A surface crowded with carboxylates poses a difficult problem for a binding protein. Charged groups give up favorable contacts with water when they are covered, and a partner has to repay that cost while also fitting the uncharged surface around them. The site studied here, on the phosphatase NudJ from Betaproteobacteria, mixed glutamates and aspartates with arginines, aromatic rings and proline-bearing loops.

Target sequence: MNPETWAAHVTVAAIVERDGRFLLVEEHTDDGLRLNQPAGHLEAGETLAEAVVRETLEESAHPFTPEALVGVYMTHFERPARSDAGGAGDASGAAQDPSGSPASGVTYLRFTYCGSSGEADANRALDPDIVRTLWMSADELRACPERHRTPLVMRCIDDYLAGRRFPLDFVHTHSVGPTRSSKSGNP

Starting design, a helical minibinder of 90 residues: MTKEELIREFRKALAELRAMNEEEKADLAASPRYQEMRMLLKQVRRLFFDAAMEDEGLSPEEFDRLEREYAEVALLLYDVKMAGARRRAQ

The predicted pose of the binder on its target:
């Protein structure tokens, strides 16, 4: 990875439905407690499927078996330009080409999978910011939009309920893992 | 942990990682400290998400600095993982 190059944040999320209810995590945020699917970043050397299994285990203590991709969701968060000179051109979207400017904000790509899970591992501690897991119906979740981490929490559920499914091999993984040469000890 | 404390602990982890040679990285890979550093990275990811959605906190320059530091820690933790894997393969 080259830290000097702009990159989107690649994240994964898991939808688990059991008896008409969905697995959610409740997490601490700067704005209070918020609901999300088990979710987090792709790490170096993982496939997307490996990442979503890992994040679901870490955040909910549930083993997860991905069965399909529900969707890929791109979000761009623009940081408001803090005008130090009142440049109206800088405030316009056209003046802030996202291709290289730090002031253009942050881009997330969220790969949402659905699948099944086994019982939670009672011996596994949850990640520090996770308060608890919950099982909520879509109606319960839809009734409390102010508690959602982002609008994508409900959007992913709605797409899942509409039957949106792509096979797991829709995302082709060609070569994944560490450096193939291990004799030098150099990663 | 406050935002300021999290950033301080994260930068402490970055300094530790920058100072490690291959053998130390392999030792770290097998230790509880490795998981602690992964959790710091994860908490900073959430801080990025929160900061990107809100109009307060970090200046653009501080946000960009933290994002570069985040990328460096992620790379160094991958190097740690690989150093551990190389040791096990020997």
């Amino acid at each position: 990875m080259n830290p000097e190059t702009w990159a989107a944040h690649v994240t994964v999320a898991a939808i688990v439905e059991r008896d008409g209810r969905f697995l959610l995590v409740e997490e601490h945020t700067d704005d209070g407690l918020r609901l999300n699917q088990p979710a987090g970043h792709l790490e170096a050397g993982e496939t997307l499927a490996e990442a979503v299994v890992r994040e679901t285990l870490e955040e909910s203590a549930h083993p997860f078996t991905p069965e399909a991709l529900v969707g890929v969701y791109m979000t761009h968060f623009e940081r408001p330009a803090r005008s130090d000179a009142g440049g109206a051109g800088d405030a316009s979207g056209a003046a802030q080409d996202p291709s290289g400017s730090p002031a253009s904000g942050v881009t997330y790509l969220r790969f949402t999978y659905c699948g099944s899970s086994g019982e939670a591992d009672a011996n596994r501690a949850l990640d520090p910011d996770i308060v608890r897991t919950l099982w909520m119906s879509a109606d319960e979740l839809r009734a409390c939009p102010e508690r959602h981490r982002t609008p994508l929490v409900m959007r992913c559920i709605d797409d899942y309920l509409a039957g949106r499914r792509f096979p797991l091999d829709f995302v082709h993984t060609h070569s994944v893992g560490p450096t193939r040469s291990s004799k030098s000890g150099n990663p | 942990m406050t935002k300021e404390e999290l950033i301080r602990e994260f930068r402490k982890a970055l300094a530790e990682l920058r100072a490690m040679n291959e053998e130390e990285k392999a030792d770290l890979a097998a230790s509880p400290r490795y998981q602690e550093m992964r959790m710091l990275l994860k908490q900073v990811r959430r801080l990025f998400f929160d900061a990107a959605m809100e109009d307060e906190g970090l200046s653009p320059e501080e946000f960009d600095r933290l994002e570069r530091e985040y990328a460096e820690v992620a790379l160094l933790l991958y190097d740690v993982k690989m150093a551990g894997a190389r040791r096990r393969a020997q």

Each candidate was made from the best design so far, called the parent, and compared with it. All structures and changes in binding were predicted by computation, and none was checked by experiment.

## Candidate 1: Met39 and Met82

Lysine in place of Met39 in the binder's third helix, with phenylalanine in place of Met82 in its fourth, was predicted to bind worse than the starting design. Met39 had rested against the target's Pro128, whereas Met82 had only grazed the target's Pro187. The candidate yielded no reliable bound structure. A charged side chain may have suited the nonpolar ring of Pro128 poorly, but the effects of the two mutations could not be separated.

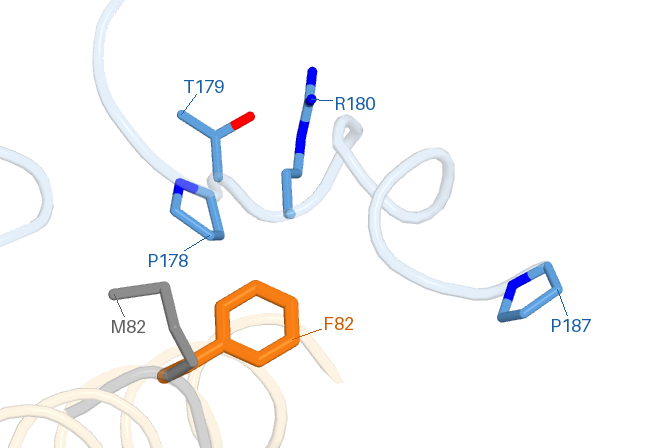
Phenylalanine in place of Met82, with the old side chain in gray, the new one in orange, and the target's Pro178, Thr179, Arg180 and Pro187 in blue. The close-ups each come from a single predicted structure, whose polar contacts are dashed; the text follows the consensus of the predictions, so the two can differ.

## Candidate 2: Glu67

With tryptophan in place of Glu67 in the fourth helix, the design scored far below the parent. The glutamate had formed a hydrogen bond with the target's His9. Tryptophan lacks the accepting oxygens of a carboxylate and needs much more room, so both a lost bond and crowding were plausible causes. The modelled complex was too uncertain to distinguish them.

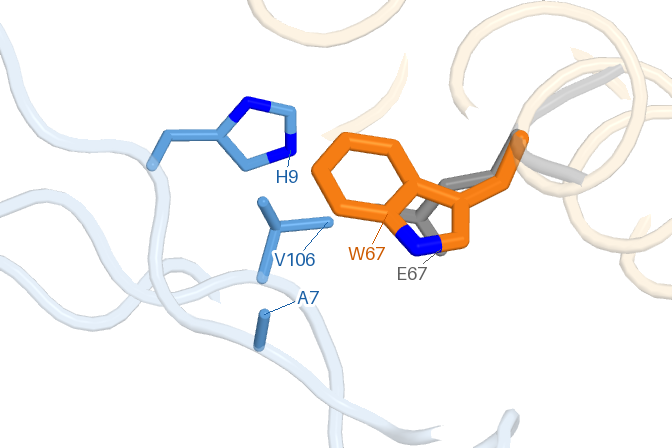
Tryptophan in place of Glu67, overlaid on the parent's pose near the target's Ala7, His9 and Val106.

## Candidate 3: Leu75 and Lys81

Methionine in place of both Leu75 and Lys81, in the fourth helix, reduced predicted binding. Neither original residue had made a lasting contact with the target, and the candidate could not be placed on the site with confidence. The contacts therefore did not explain the loss.

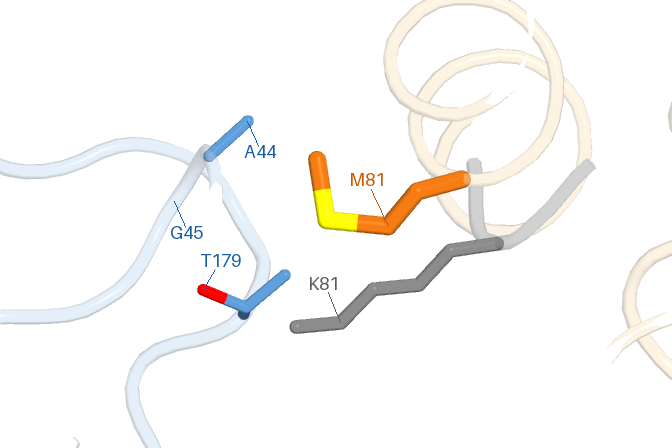
Methionine in place of Lys81, shown with the target's Ala44, Gly45 and Thr179.

## Candidate 4: Met53

Alanine in place of Met53, at the end of the third helix, was expected to give a weaker binder. The methionine had lain against the target's Phe77, a pairing that suits a flexible, polarizable side chain. No dependable pose emerged for the candidate, but alanine's methyl group was probably too short to cover the ring in the same way.

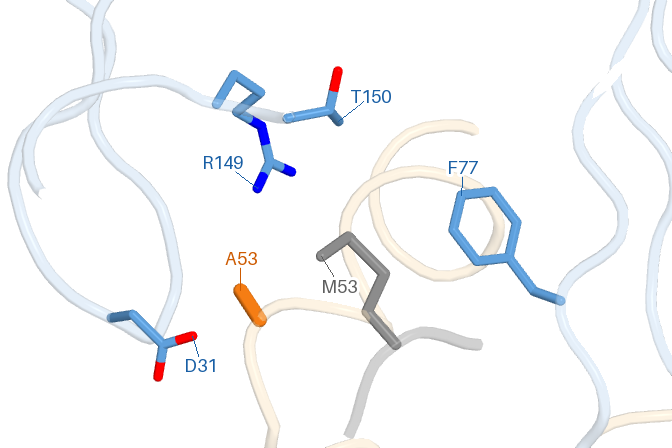
Alanine in place of Met53, overlaid on the parent's pose near the target's Asp31, Phe77, Arg149 and Thr150.

## Candidate 5: Lys42 and Met53

This candidate carried asparagine in place of Lys42 and tyrosine in place of Met53, both in the third helix, and was far inferior by the score. Lys42 had reached into an acidic cluster, forming salt bridges with the target's Glu55, Glu58, Glu59 and Asp127. A short, neutral amide would be a poor substitute there, and a rigid tyrosine might not fit the target's Phe77 as methionine had. With no trustworthy structure, neither mutation could be assigned its share of the loss.

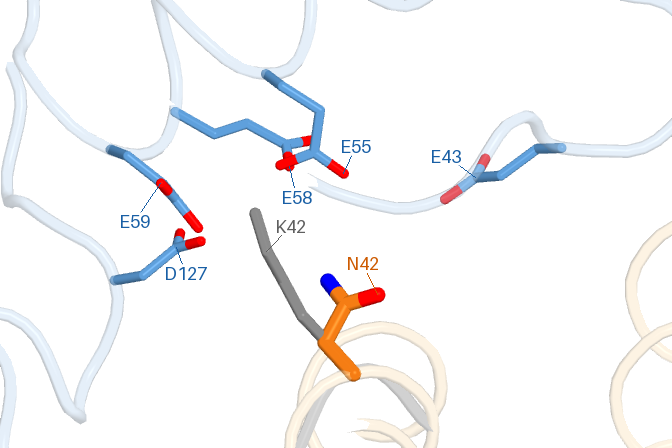
Asparagine in place of Lys42, overlaid on the parent's pose near the target's Glu43, Glu55, Glu58, Glu59 and Asp127.

## Candidate 6: Lys42 and Glu54

Asparagine in place of Lys42, now paired with asparagine in place of Glu54 in the loop after the third helix, scored below the parent. Glu54 had sat close to the like charges of the target's Asp30 and Asp31, so neutralizing it could have eased a repulsion. Any such relief was apparently outweighed by removing the lysine from its acidic partners. That reading was tentative, since the binding pose was unresolved and Lys42 was never mutated alone.

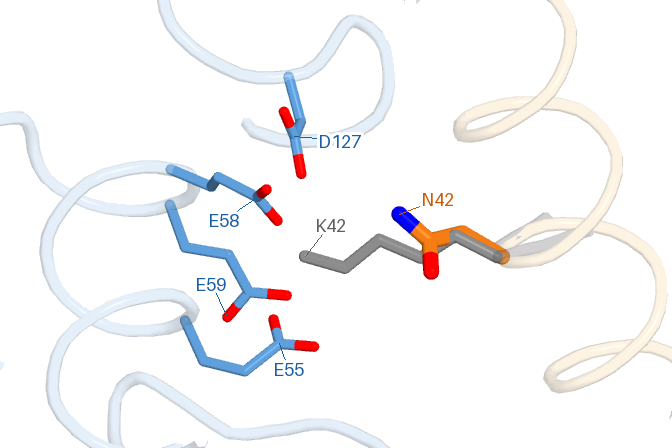
Asparagine in place of Lys42, shown with the target's Glu55, Glu58, Glu59 and Asp127.

## Candidate 7: Met39

Leucine in place of Met39 in the third helix left predicted binding essentially unchanged. Leucine packed against the target's Pro128 as methionine had, suggesting that nonpolar bulk was enough for this contact and that the sulfur was dispensable. The mutation was not kept.

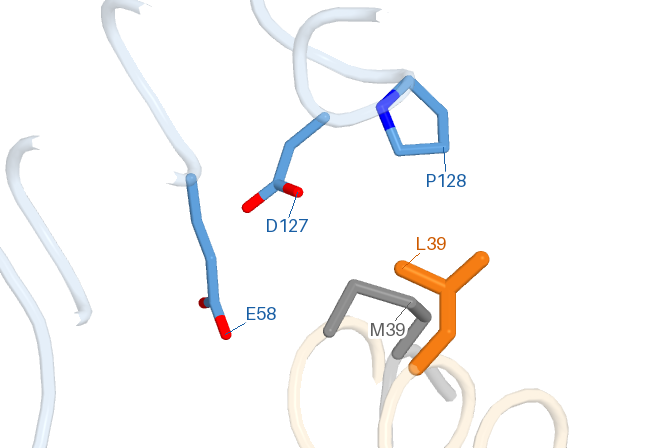
Leucine in place of Met39, shown with the target's Glu58, Asp127 and Pro128.

## Candidate 8: Met53

The design with aspartate in place of Met53 was predicted to bind worse. Its position on the target was uncertain, but the mutation replaced the nonpolar partner of the target's Phe77 with a short carboxylate that is costly to remove from water. Together with the alanine result, this suggested that the end of the third helix needed a side chain with nonpolar reach.

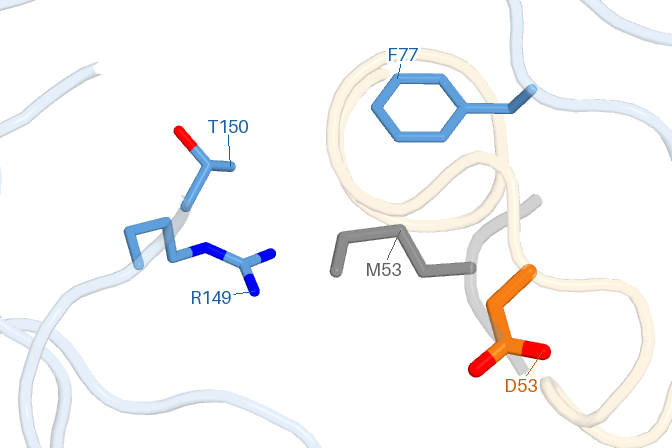
Aspartate in place of Met53, overlaid on the parent's pose near the target's Phe77, Arg149 and Thr150.

## Candidate 9: Lys3 and Glu72

Glutamate in place of Lys3 in the first helix, with aspartate in place of Glu72 in the fourth, scored about level with the parent. The salt bridge from Lys3 to the target's Asp30 disappeared, while position 72 had no persistent contact before or after. The bridge seemed to contribute little, as is common for ion pairs exposed to water. The starting design remained the parent.

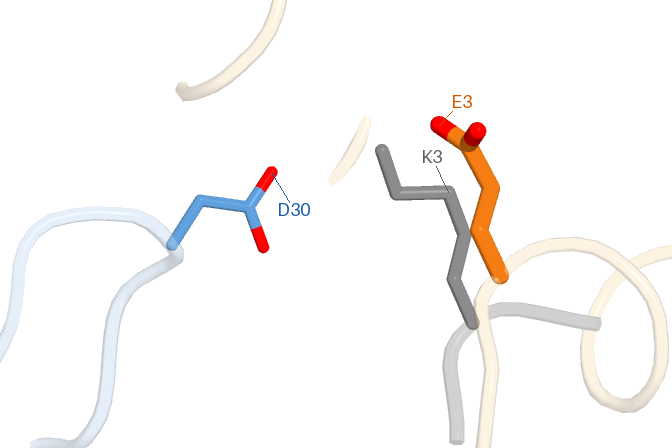
Glutamate in place of Lys3, shown with the target's Asp30.

## Candidate 10: Arg45

Glutamine in place of Arg45 in the third helix was expected to give a much stronger binder. Arginine had packed against the target's His41 and formed a salt bridge with its Glu43. Glutamine kept the histidine contact and gave up the bridge. Elsewhere, the binder's Phe48 came to rest on the target's His9, and the binder's Asp55 on the target's Pro80.

The smaller, neutral side chain may have let the helix settle more closely, gaining packing worth more than the ion pair. This candidate became the parent.

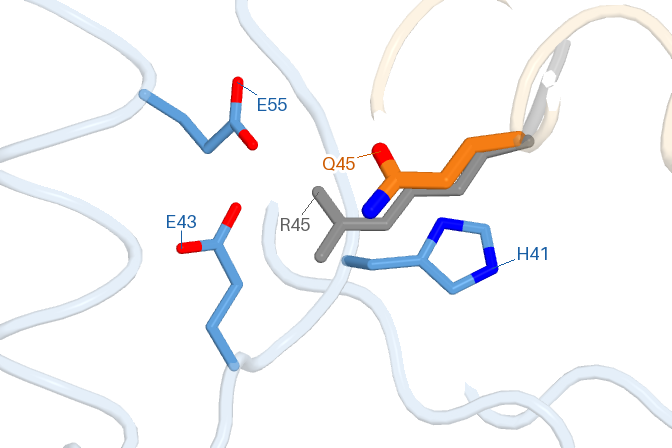
Glutamine in place of Arg45, shown with the target's His41, Glu43 and Glu55.

## Candidate 11: Glu54 and Asp55

Asparagine in place of Glu54 and proline in place of Asp55, in the loop after the third helix, together scored above the parent. Glu54 had pressed against the target's Asp31 despite their like charges, whereas Asn54 formed a hydrogen bond with it. Pro55 preserved the contact with the target's Pro80. Additional contacts joined the binder's Lys42 to the target's Glu58 and the binder's Met53 to the target's Thr150, and Gln45 gained a hydrogen bond to the target's Glu43.

Exchanging repulsion for a hydrogen bond probably helped, and proline may have stiffened the loop, although neither effect was isolated. Both mutations were carried forward.

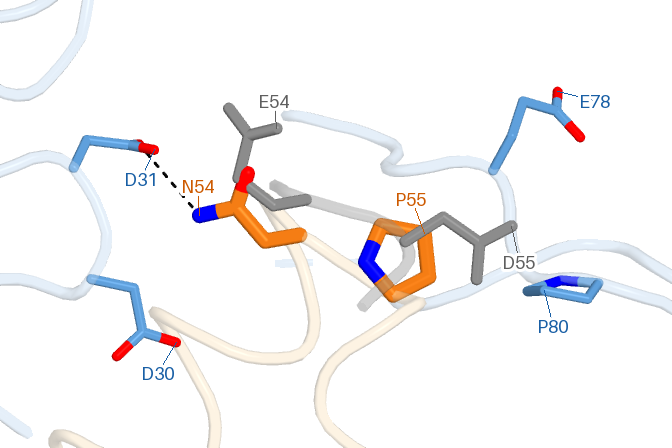
Asparagine in place of Glu54 and proline in place of Asp55, shown with the target's Asp30, Asp31, Glu78 and Pro80.

## Candidate 12: Tyr70 and Ala74

Methionine in place of Tyr70 and glycine in place of Ala74, both in the fourth helix, improved predicted binding. Tyr70 had only brushed the target's His41, and Met70 met the target's His9 just as lightly. Position 74 stayed in marginal contact with the target's Ala44.

The clearer changes lay elsewhere. The binder's Gln43, Phe48 and Phe63 gained packing against the target's Pro128, Val106 and Pro80, respectively. Meanwhile Lys42 lost its packing against the target's Glu58, Gln45 its hydrogen bond to the target's Glu43, and Phe49 a backbone hydrogen bond with the target's Tyr108. Reduced bulk may have allowed the binder to reseat, but the direct contacts did not account for the gain. The pair was retained in the new parent.

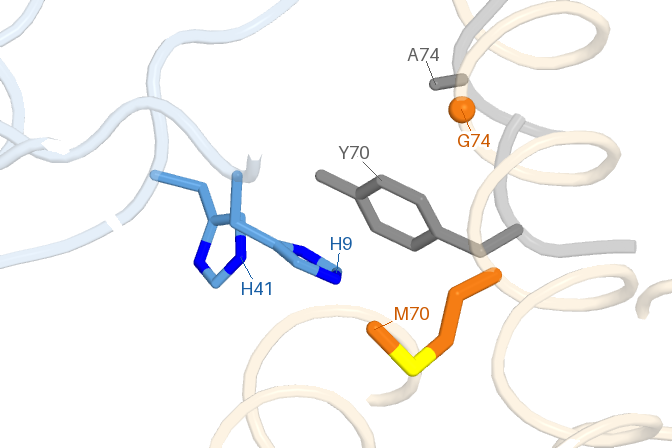
Methionine in place of Tyr70 and glycine in place of Ala74, shown with the target's His9 and His41.

## Candidate 13: Arg46

With lysine in place of Arg46 in the third helix, the design was comparable to the parent by the score. Arginine had formed salt bridges with the target's Glu27, Glu59 and Asp129, while lying near the like charge of its Arg149. Lysine lost the bridge to Asp129 but still packed against it, kept the other bridges and avoided the close approach to Arg149. These changes may have offset each other, and the parent was kept.

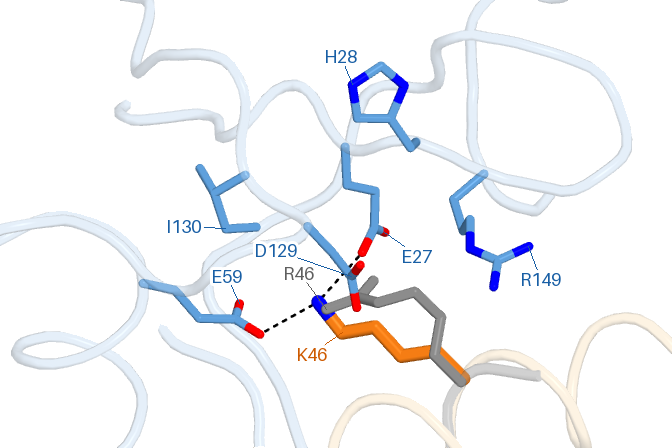
Lysine in place of Arg46, shown with the target's Glu27, Glu59, Asp129 and Arg149.

## Candidate 14: Phe48 and Ala52

Isoleucine in place of Phe48 and methionine in place of Ala52, both in the third helix, gave a design that was inferior by the score. Phe48 had covered the target's His9 and Val106, whereas Ile48 only skimmed the target's Tyr108. Met52 kept alanine's contact with the target's Phe77 and extended to its Pro80 and Val106, but the binder's Pro55 lost contact with Pro80. The longer side chain may have displaced Pro55 while failing to make up for the missing aromatic face. Neither mutation was tested alone, and both were dropped.

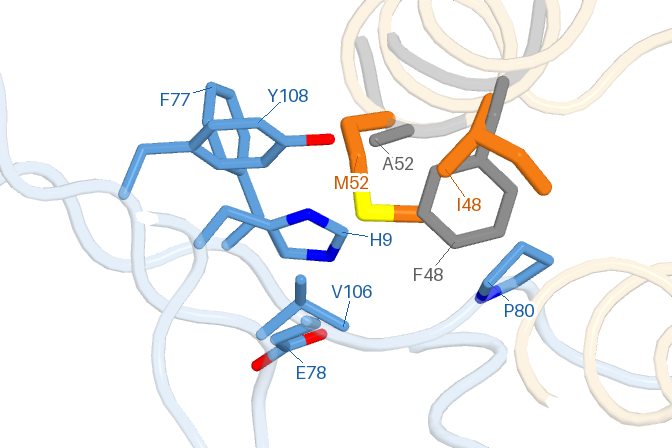
Isoleucine in place of Phe48 and methionine in place of Ala52, shown with the target's His9, Phe77, Pro80, Val106 and Tyr108.

## Candidate 15: Arg46 and Asp64

Lysine in place of Arg46, combined with glutamate in place of Asp64 in the fourth helix, was predicted to bind about as well as the parent. This time Lys46 retained all of arginine's acidic partners. Asp64 had formed salt bridges with the target's Arg79 and Arg82, while Glu64 engaged only Arg82. The target's Arg79 also parted from the binder's Glu67 and instead formed hydrogen bonds to the binder's backbone at Ala51, Pro55 and Leu58. The binder's Phe63 lost contact with the target's Pro80. One arrangement appeared to replace another of similar worth, and the mutations were not adopted.

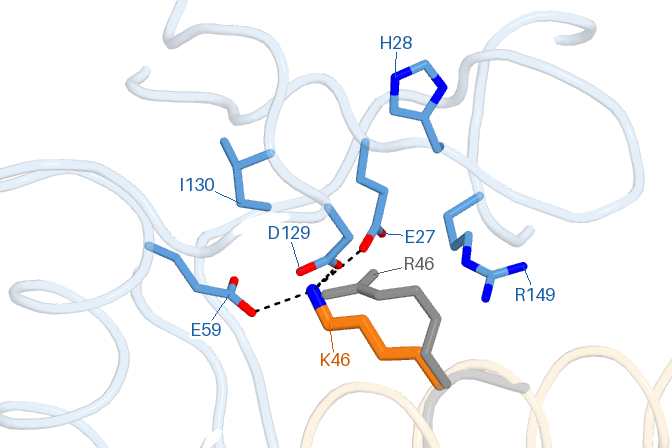
Lysine in place of Arg46, shown with the target's Glu27, His28, Glu59, Asp129, Ile130 and Arg149.

## The design and its site

Candidate 12 ranked highest and was predicted to bind far better than the starting design. It carried glutamine in place of Arg45, asparagine in place of Glu54, proline in place of Asp55, methionine in place of Tyr70 and glycine in place of Ala74.

Final sequence: MTKEELIREFRKALAELRAMNEEEKADLAASPRYQEMRMLLKQVQRLFFDAAMNPEGLSPEEFDRLEREMAEVGLLLYDVKMAGARRRAQ

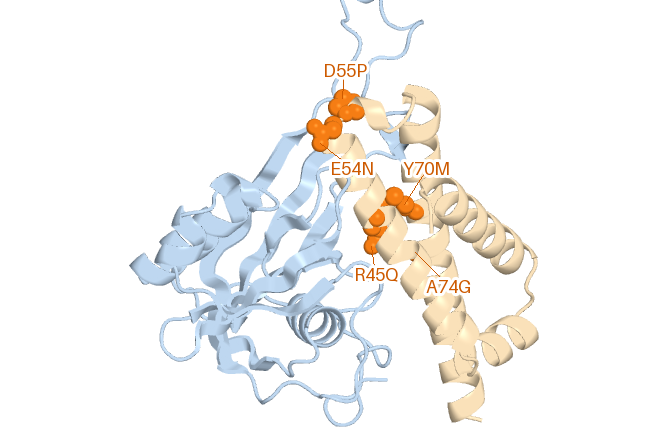
The whole final complex, with the target in pale blue, the binder in pale orange and the side chains that differ from the start as orange spheres.

The predictions favored a third helix that met the target's acidic cluster with positive charge and its aromatic patch with nonpolar surface. On the binder, Arg38, Lys42 and Arg46 supplied the charge, with lysine serving about as well at 46. Phe48 lay against the target's His9 and Val106, and Phe49, Ala52 and Met53 gathered around the target's Phe77. The roles of Arg38 and Phe49 rested on modelled contacts alone, since neither was mutated.

Around this core, the predictions favored methionine or leucine at binder position 39, glutamine over arginine at 45, and glutamate over tryptophan at 67, facing the target's His9. Asn54 with Pro55, and Met70 with Gly74, were supported only as pairs. The changes to avoid were a short or acidic residue at 53, a bulky ring at 67 and, on the less direct evidence of double mutations, loss of the charge at 42 or the ring at 48. Overall, the predictions favored keeping positive charge where it reached into the cluster of carboxylates, and using neutral polar side chains beside the target's His41 and Asp31.